Researcher: The target is a glutaredoxin domain-containing protein from Anaerofustis: MSFKMYGMNSCIDCINAKKLLKEKNINYELIEITEDTTSMKEFLKLRDNLNEFVKVRQRSTIGVPFFVFDDGKMTFDVDEAIEHYKK

The starting antibody Fv, numbered sequentially along each chain, is: VH: EVQLVESGGGVVQPGRSLRLSCAASGFTFLIYDMHWVRQAPGKGLEWVAVIRFDDDNKYYADSVKGRFTISRDNSKSTLYLQMNNLRAEDTAVYYCARAVSPIATLGKPPPSQLAYWGQGTLVTVSS VL: QSVLTQPPSVSAAPGQKVTISCSGSSSNIGRSSVSWYQQLPGTAPKLLIYDNNKRPSGIPDRFSGSKSGTSATLGITGLQTGDEADYYCGTWDSSLNAVVFGGGTKLTVL

The predicted pose of the binder on its target:
């Protein structure tokens, strides 16, 4: 099951997620949210509007890494993403 | 369960306007690009328009450019098609459709393989 | 004329196999994934094949798809009378910035 990962280079959890995904030879599409304003706007549309981000908004955290699968599954947890990928 | 329900069709005279609605449920509407496809009676499928999840990115078939406007209200999980200056050749069943996959990334075409379709709403343009 | 070309009709007996061709160009099939749709009489289209050769859940494996160059093919084996329908190919066209469909193929099961 193919997926996108929203992340940023300065986020330690994103760095660790990328390392784990590479170690397991998992192919995915990386959206580096700090690369340009279009990528940032795409992420902020999700962050500002999805129910999955309620706690992120309340805590004023960024909300990365975030994984979106082709079947619509969404998670913040790389281990859940790896498990769903194998399906 | 994914559901798409179109409404707003009817009989109108040439030159008039109609607004179609598509109520979506059973999926996270915000993350999907949404399409309109039409089918004239006894004819094949004709794609009409797509609106990407970000509202800023819309594509139209040449046959409807300048006359039709696609829009969405993510808070209501509803897709719209405003059809102005209607012509006899616009007579068709109009289907709302959702792509098989969530949004494509920047610089890629919108997801255009259509997994879920509504029942359609008939628009008849007749003098 | 449709941007993608399909035969107007095909037919075969129950239990037999048919193929339906879809011819395009480098701006559409040549660079974008192909999908196939079945439309039973009086109903909305239904996705049969996406990403050239993948079946959605619930589509039996007697339906298959392939793509070569600027052409795509839908294959249907073990034909049943319930397969009588119109079949459409579709893809993105990068020069038109639009989804394009074939003109449709009417399948008759004799």
């Amino acid at each position: 099951m193919s997926f996108k990962m929203y992340g940023m280079n300065s986020c330690i959890d994103c760095i660790n997620a990328k390392k784990l995904l590479k170690e397991k030879n998992i192919n995915y599409e990386l959206i580096e949210i700090t690369e340009d304003t279009t990528s940032m706007k795409e992420f902020l549309k999700l962050r500002d509007n999805l129910n999955e981000f309620v706690k992120v908004r309340q805590r004023s955290t960024i909300g990365v890494p975030f994984f979106v699968f082709d079947d619509g599954k969404m998670t913040f947890d790389v281990d859940e993403a790896i498990e769903h990928y194998k399906k | 369960e994914v559901q798409l329900v179109e409404s707003g069709g009817g009989v109108v005279q040439p030159g008039r306007s109609l607004r179609l609605s598509c109520a979506a449920s059973g999926f996270t509407f915000l993350i999907y690009d949404m399409h309109w496809v039409r089918q004239a009676p006894g004819k094949g499928l004709e794609w009409v328009a797509v609106i990407r999840f970000d509202d800023d990115n819309k594509y139209y078939a040449d046959s409807v450019k300048g006359r039709f406007t696609i829009s969405r209200d993510n808070s209501k999980s509803t897709l719209y098609l405003q059809m102005n200056n209607l012509r006899a050749e616009d007579t068709a069943v109009y289907y709302c459709a959702r792509a098989v996959s969530p949004i494509a990334t920047l610089g890629k075409p919108p997801p255009s393989q259509l997994a879920y379709w509504g029942q359609g709403t008939l628009v008849t343009v007749s003098s | 004329q449709s941007v993608l070309t399909q035969p107007p009709s095909v037919s075969a007996a129950p239990g037999q196999k048919v193929t339906i061709s879809c011819s395009g160009s480098s701006s559409n099939i040549g660079r974008s994934s192909v999908s196939w749709y079945q439309q039973l009489p009086g109903t909305a289209p239904k996705l049969l094949i996406y990403d050239n050769n993948k079946r959605p859940s619930g589509i039996p494996d007697r339906f298959s798809g392939s793509k070569s160059g600027t052409s795509a093919t839908l294959g249907i084996t073990g034909l049943q009378t319930g397969d009588e329908a119109d079949y459409y190919c579709g893809t993105w066209d990068s020069s038109l910035n639009a989804v394009v469909f074939g003109g449709g193929t009417k399948l008759t099961v004799l």

Modeller: Every structure and binding effect here is a computed prediction, not a measurement.

Researcher: If we swap in heavy-chain D55->N + T105->S, does the binder hold the target any differently?

Modeller: Yes, it is predicted to lose hold. In CDR-H2, D55 grazes target K45, and asparagine removes its complementary charge. In CDR-H3, T105 hydrogen-bonds to target E29 and rests against E29 and I31; serine keeps the hydroxyl but lacks the methyl. The variant has no reliable pose, so neither edit can be singled out.

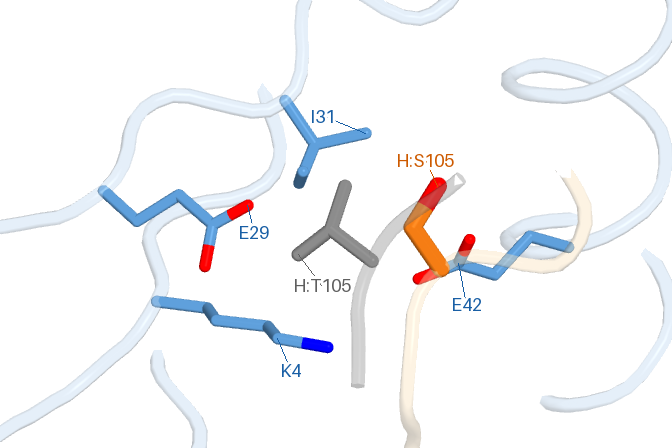
Heavy-chain T105->S near target K4, E29, I31 and E42, with the old side chain gray, the new orange and target residues blue. Each close-up shows one of several predicted models, with close polar atoms joined by dashes; the text follows the consensus of the predictions, so the two can differ.

Researcher: For heavy-chain T28->I + D54->Q + K108->H, which way does binding move?

Modeller: Downward, in the prediction. T28 in CDR-H1 lies against target M74, D54 brushes target K45, and K108 forms a salt bridge with target E29. Mostly neutral histidine would probably give up that bridge, but the new contacts cannot be placed with confidence.

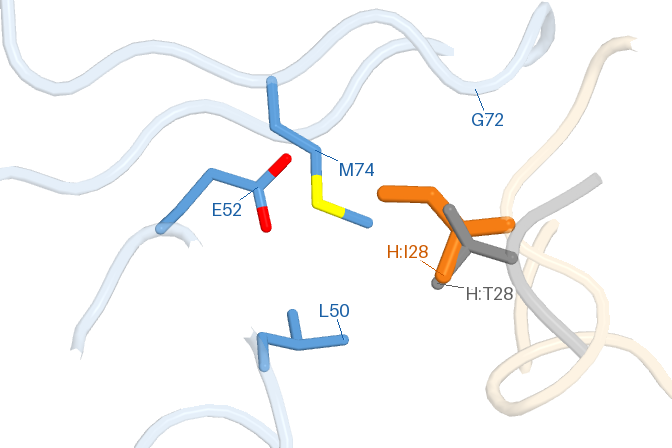
Heavy-chain T28->I near target L50, E52, G72 and M74.

Researcher: What is the impact of heavy-chain T105->S + L106->G?

Modeller: Predicted binding strength is about unchanged. S105 keeps the hydrogen bond to target E29 without threonine's packing. L106 leans on T38 in a target helix, whereas glycine only skims T38 and E42. That packing appears dispensable, though the tie leaves the starting sequence as the working design.

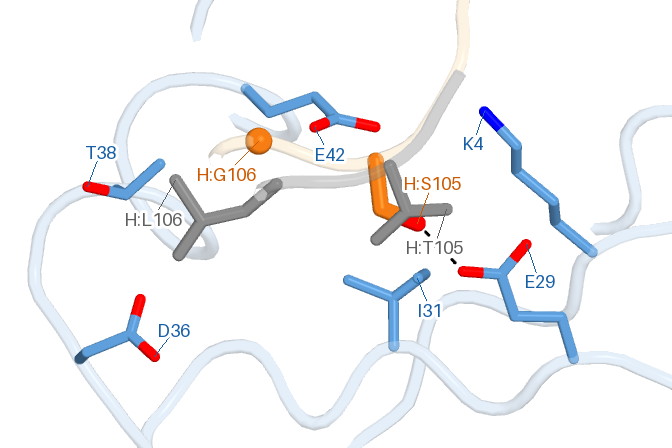
Heavy-chain T105->S + L106->G near target K4, E29, I31, D36, T38 and E42.

Researcher: Does heavy-chain A104->S + T105->S change the hold?

Modeller: Not really; it is modelled about as before, and is not kept. Position 104 trades a faint contact with target K4 for one with E42, and S105 loses the bond to target E29. Heavy-chain I103 gains target L46 and V68, perhaps offsetting that and the contacts lost by heavy-chain F53, S101 and P102.

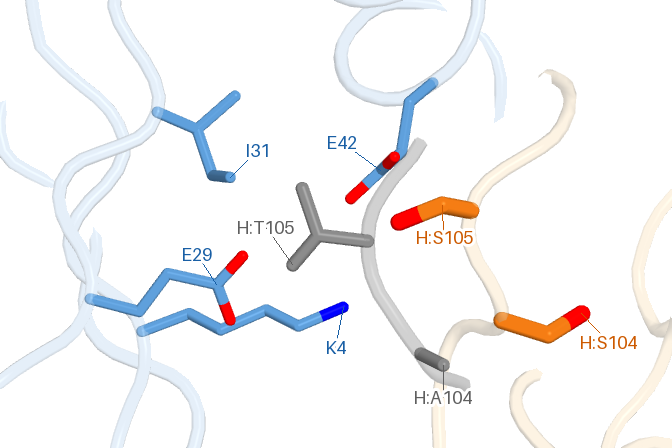
Heavy-chain A104->S + T105->S near target K4, E29, I31 and E42.

Researcher: In which direction does heavy-chain D54->Q + T105->Y take binding?

Modeller: Predicted binding deteriorates. Glutamine removes a negative charge near target K45, and tyrosine puts a large ring where threonine meets target E29 and I31. Crowding is plausible, but there is no dependable pose to confirm it.

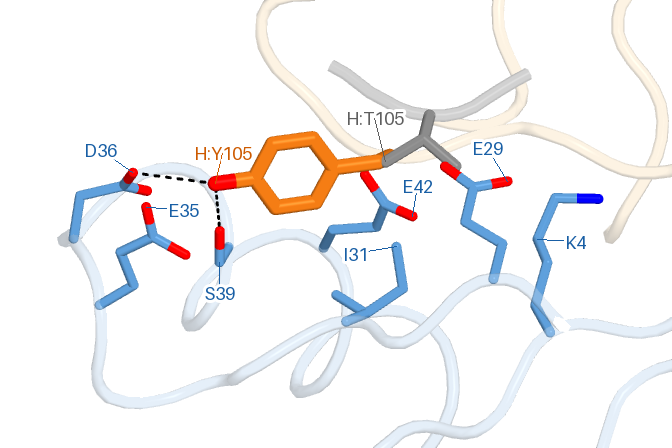
Heavy-chain T105->Y near target K4, E29, I31, E35, D36, S39 and E42.

Researcher: How does heavy-chain L30->D + P102->A affect binding strength?

Modeller: It is expected to decrease. L30 nestles against target K45, N49 and L50, and P102 against target V68, F69 and D70. Aspartate puts charge on a partly greasy patch and alanine removes a rigid ring. Either could hurt, and the variant's placement is uncertain.

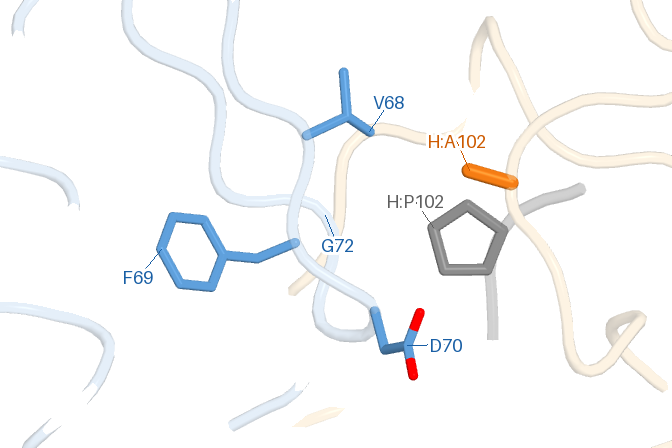
Heavy-chain P102->A near target V68, F69, D70 and G72.

Researcher: With heavy-chain Y32->L + V100->A, does the binder hold on any differently?

Modeller: Yes, its predicted grip weakens. Y32 in CDR-H1 skirts the target's D70, D71 and G72, while V100 in CDR-H3 just reaches D70. Such light contacts do not explain why the variant finds no convincing pose.

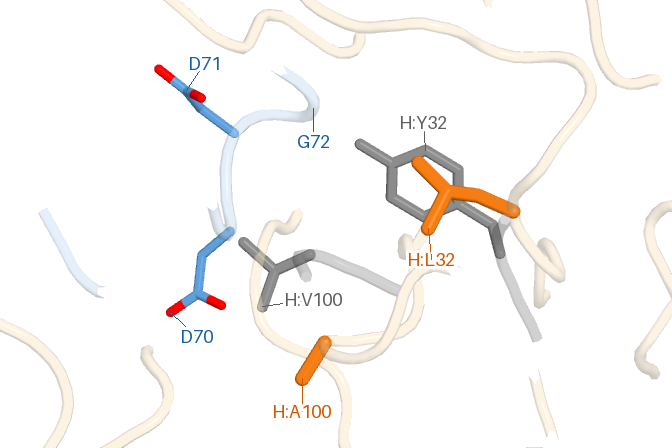
Heavy-chain Y32->L + V100->A near target D70, D71 and G72.

Researcher: Which way does binding go with heavy-chain F53->R + D55->E?

Modeller: Downward, as computed, with no trustworthy pose. F53 in CDR-H2 lies across E42 and K45 on the target helix. Arginine replaces that flat ring with a flexible, charged chain, which may fit less well, though the longer acid at 55 could also contribute.

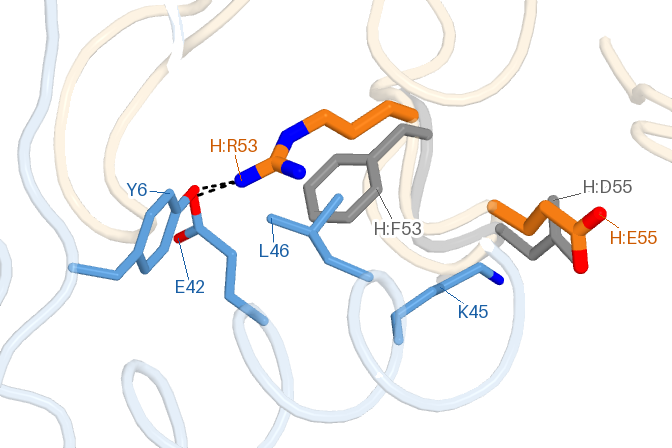
Heavy-chain F53->R + D55->E near target Y6, E42, K45 and L46.

Researcher: What is the effect of heavy-chain F53->L + D54->G + P102->Y?

Modeller: Predicted binding strength decreases. The candidate removes the ring against target E42 and K45, drops the acid near K45, and replaces the compact proline beside target V68 with a bulky aromatic. Its pose is too uncertain to divide the blame.

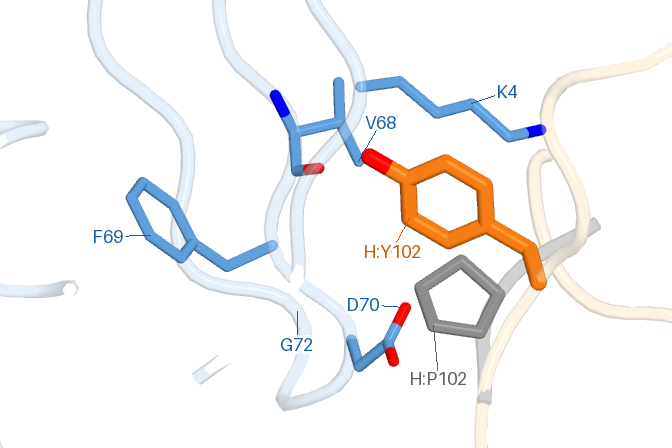
Heavy-chain P102->Y, laid onto the earlier design's pose, near target K4, V68, F69, D70 and G72.

Researcher: If we swap in heavy-chain S101->R + L106->P, does the hold change?

Modeller: Yes, it is predicted to hold on better, and this becomes the working design. R101 keeps serine's contact with target D70 and adds a salt bridge to it. P106 shifts from target T38 to I31 and E42, and may stiffen CDR-H3. Heavy-chain I103 gains target L46, while P102 loses target F69. Either edit could be responsible.

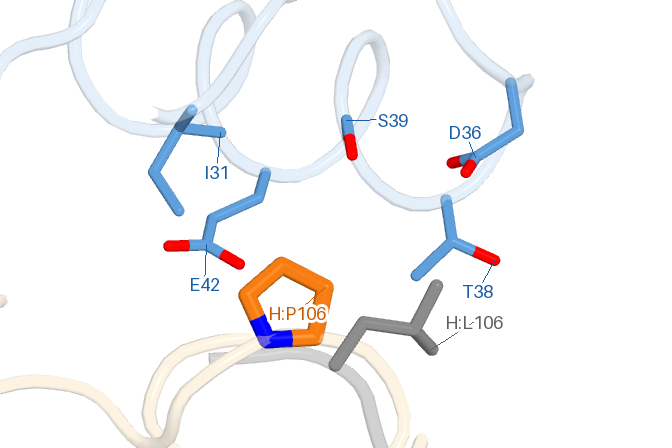
Heavy-chain L106->P near target I31, D36, T38, S39 and E42.

Researcher: For heavy-chain D54->E + P106->E, what is the direction of any change?

Modeller: Downward, by prediction. D54 rests against target K45, but the longer E54 comes close to target E42, likely repelling it. E106 gives up proline's contacts with target I31 and E42 and only grazes T38. Heavy-chain T105 also loses its bond to target E29.

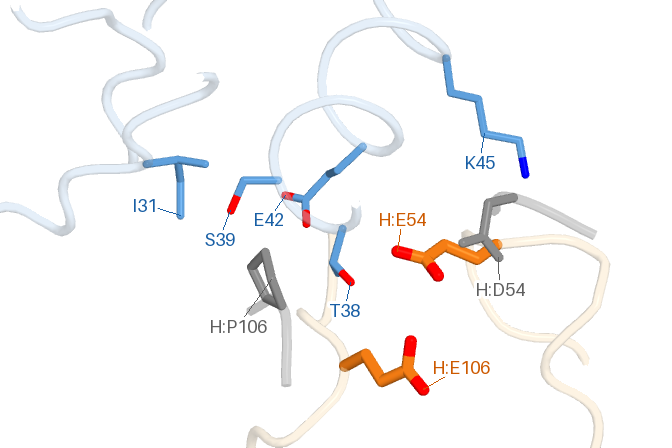
Heavy-chain D54->E + P106->E near target I31, T38, S39, E42 and K45.

Researcher: What does heavy-chain L30->I + P102->L + I103->V do to binding strength?

Modeller: It falls sharply in the prediction. L30 contacts target N49 and L50, and P102 target V68 and D70. I103 touches target E42 and L46 while its backbone hydrogen-bonds to K4 on a target strand. No reliable pose remains. Every candidate replacing P102 has fared worse, suggesting its ring matters, though it never changes alone.

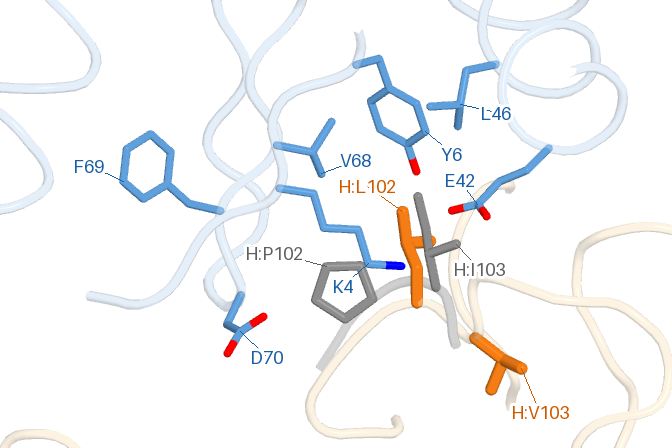
Heavy-chain P102->L + I103->V near target K4, Y6, E42, L46, V68, F69 and D70.

Researcher: Does heavy-chain Y32->W + D54->G + T105->S alter the hold?

Modeller: Yes, the modelled hold improves, making this the working design. The broader W32 settles against target D71, which tyrosine only skirts. G54 gives up contact with target K45, S105 keeps the bond to target E29, and heavy-chain P102 gains a backbone hydrogen bond to target K4. Tryptophan's reach is a plausible contributor, but is not isolated.

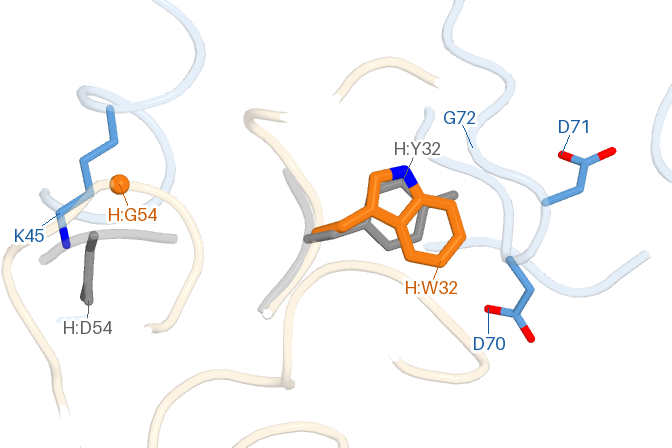
Heavy-chain Y32->W + D54->G near target K45, D70, D71 and G72.

Researcher: Where does heavy-chain F53->L + G107->S send binding?

Modeller: Downward, as predicted. Leucine meets the same target E42, K45 and L46 as phenylalanine, and position 107 has no lasting contact either way. Heavy-chain P106 slides from target I31 and S39 to T38, and K108 regains its bridge to target E29. The contacts give no clear cause; a smaller surface at 53 or an altered loop are possibilities.

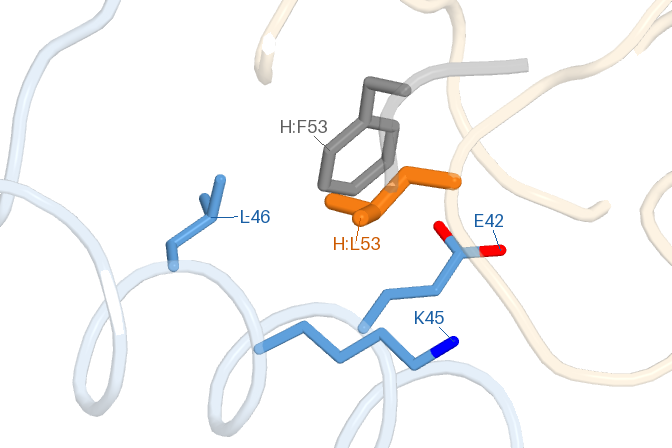
Heavy-chain F53->L near target E42, K45 and L46.

Researcher: What is the impact of heavy-chain L30->R + D56->Y?

Modeller: Computed binding strength decreases. R30 keeps target L50 and bridges to target E52, but loses N49, while position 56 stays clear of the target. Heavy-chain T28 loses target M74, despite gains elsewhere, including a bridge from heavy-chain R52 to target E42. New charge pairs may not repay the disturbed CDR-H1 packing.

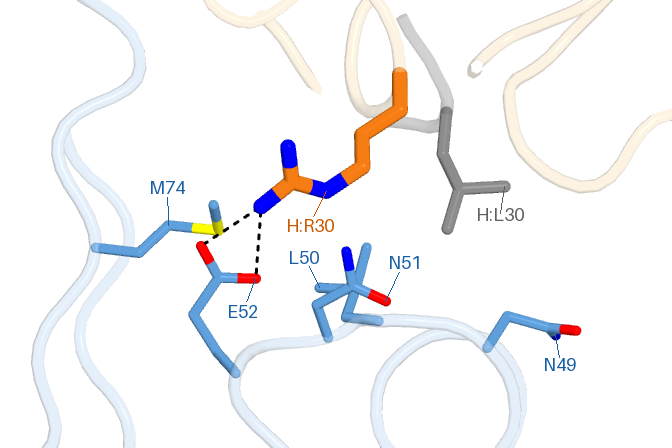
Heavy-chain L30->R near target N49, L50, N51, E52 and M74.

Researcher: With heavy-chain F53->V + D56->S + P106->A, is the hold any different?

Modeller: Yes, it is predicted to be far weaker. V53 has a backbone hydrogen bond to target K45 in place of the ring's packing across E42, K45 and L46. S56 just reaches K45, and A106 trades target I31 for T38. Lost helix coverage probably contributes, and gains elsewhere do not compensate.

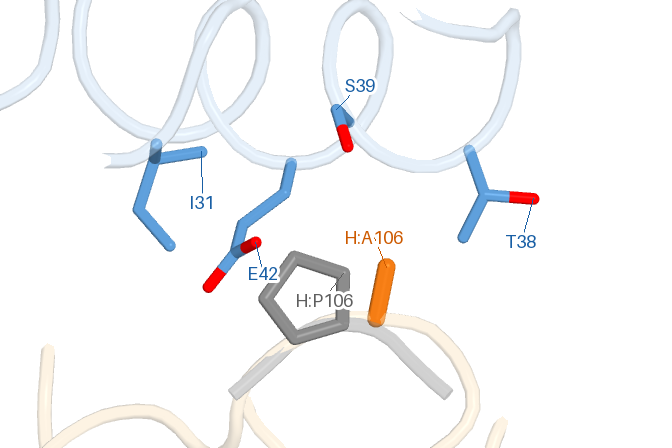
Heavy-chain P106->A near target I31, T38, S39 and E42.

Researcher: Which direction does binding take with heavy-chain R101->S + I103->V + P109->K?

Modeller: Steeply downward, in the prediction. S101 loses the salt bridge and most contact with target D70. V103 keeps its backbone bond to target K4 and leans on K4 instead of L46. Position 109 makes no steady contact, but losing proline could loosen the loop. Shortening the side chain at 101 is a suspect, though unproven.

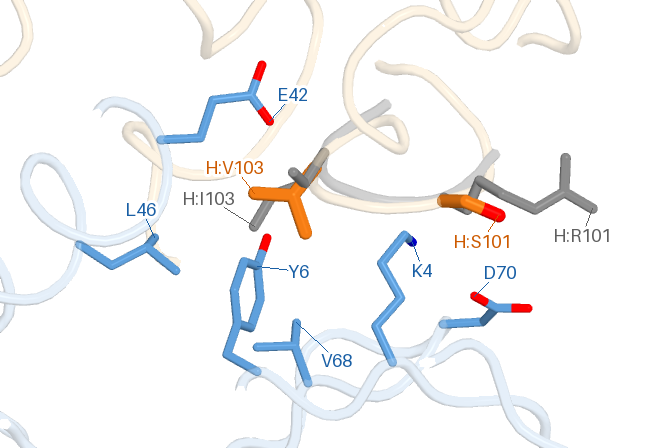
Heavy-chain R101->S + I103->V near target K4, Y6, E42, L46, V68 and D70.

Researcher: How does heavy-chain I103->V + P111->G affect binding strength?

Modeller: Predicted strength increases greatly, and both edits are kept. V103 retains the backbone bond to target K4 and leaves L46 to sit against K4 and V68. Position 111 stays off the target, so glycine may act by letting CDR-H3 resettle. Heavy-chain R52 gains a bridge to target E42, while R101 loses its bridge to target D70. Valine also appears in two much poorer candidates, so its value seems to depend on the surrounding edits.

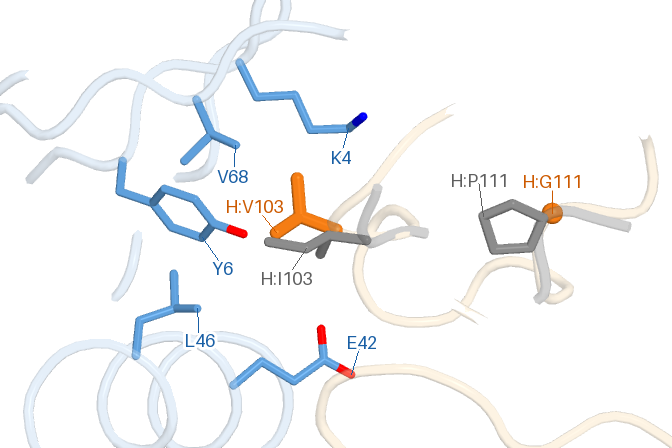
Heavy-chain I103->V + P111->G near target K4, Y6, E42, L46 and V68.

Researcher: Which design comes out best overall?

Modeller: That last candidate, with a confidently modelled interface and far better predicted binding than the start. It carries heavy-chain Y32->W + D54->G + S101->R + I103->V + T105->S + L106->P + P111->G: VH: EVQLVESGGGVVQPGRSLRLSCAASGFTFLIWDMHWVRQAPGKGLEWVAVIRFGDDNKYYADSVKGRFTISRDNSKSTLYLQMNNLRAEDTAVYYCARAVRPVASPGKPPGSQLAYWGQGTLVTVSS VL: QSVLTQPPSVSAAPGQKVTISCSGSSSNIGRSSVSWYQQLPGTAPKLLIYDNNKRPSGIPDRFSGSKSGTSATLGITGLQTGDEADYYCGTWDSSLNAVVFGGGTKLTVL

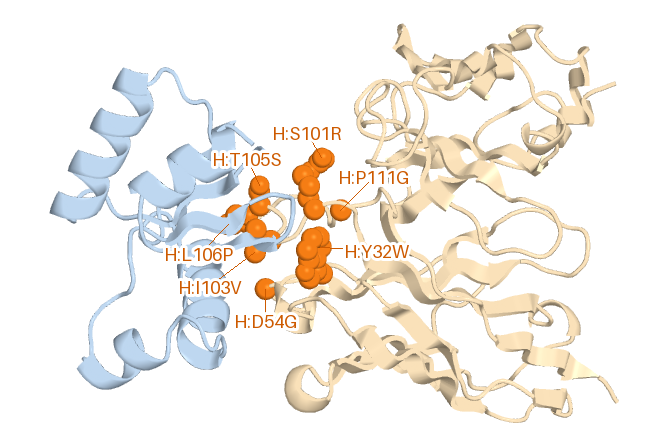
The final complex, with the target pale blue, the binder pale orange and side chains that differ from the start as orange spheres.

Researcher: What does this target want from a binder?

Modeller: The predictions favor a heavy-chain interface, though grouped edits make each preference an inference. In CDR-H1, they favor T28 and the hydrophobic L30 and I31 over target L50 and M74, with a large aromatic at 32 against target D71 and G72. In CDR-H2, they favor F53 on the target helix and glycine at 54, whose backbone ends up bonding to target K45. Heavy-chain R52 and D56 pair with target E42 and K45, although D55 remains unfavorably close to E42.

In CDR-H3, they favor arginine at 101 and proline at 102 against target D70, even without a salt bridge. Position 103 suits a branched hydrophobic residue whose backbone bonds to target K4, best as valine alongside G111. A small hydroxyl at 105 serves target E29, and proline at 106 fits against target I31, S39 and E42.

They disfavor charge at heavy-chain 30, replacing F53 or P102, a bulky ring at 105, and glutamates at 54 and 106 near the target's acidic E42.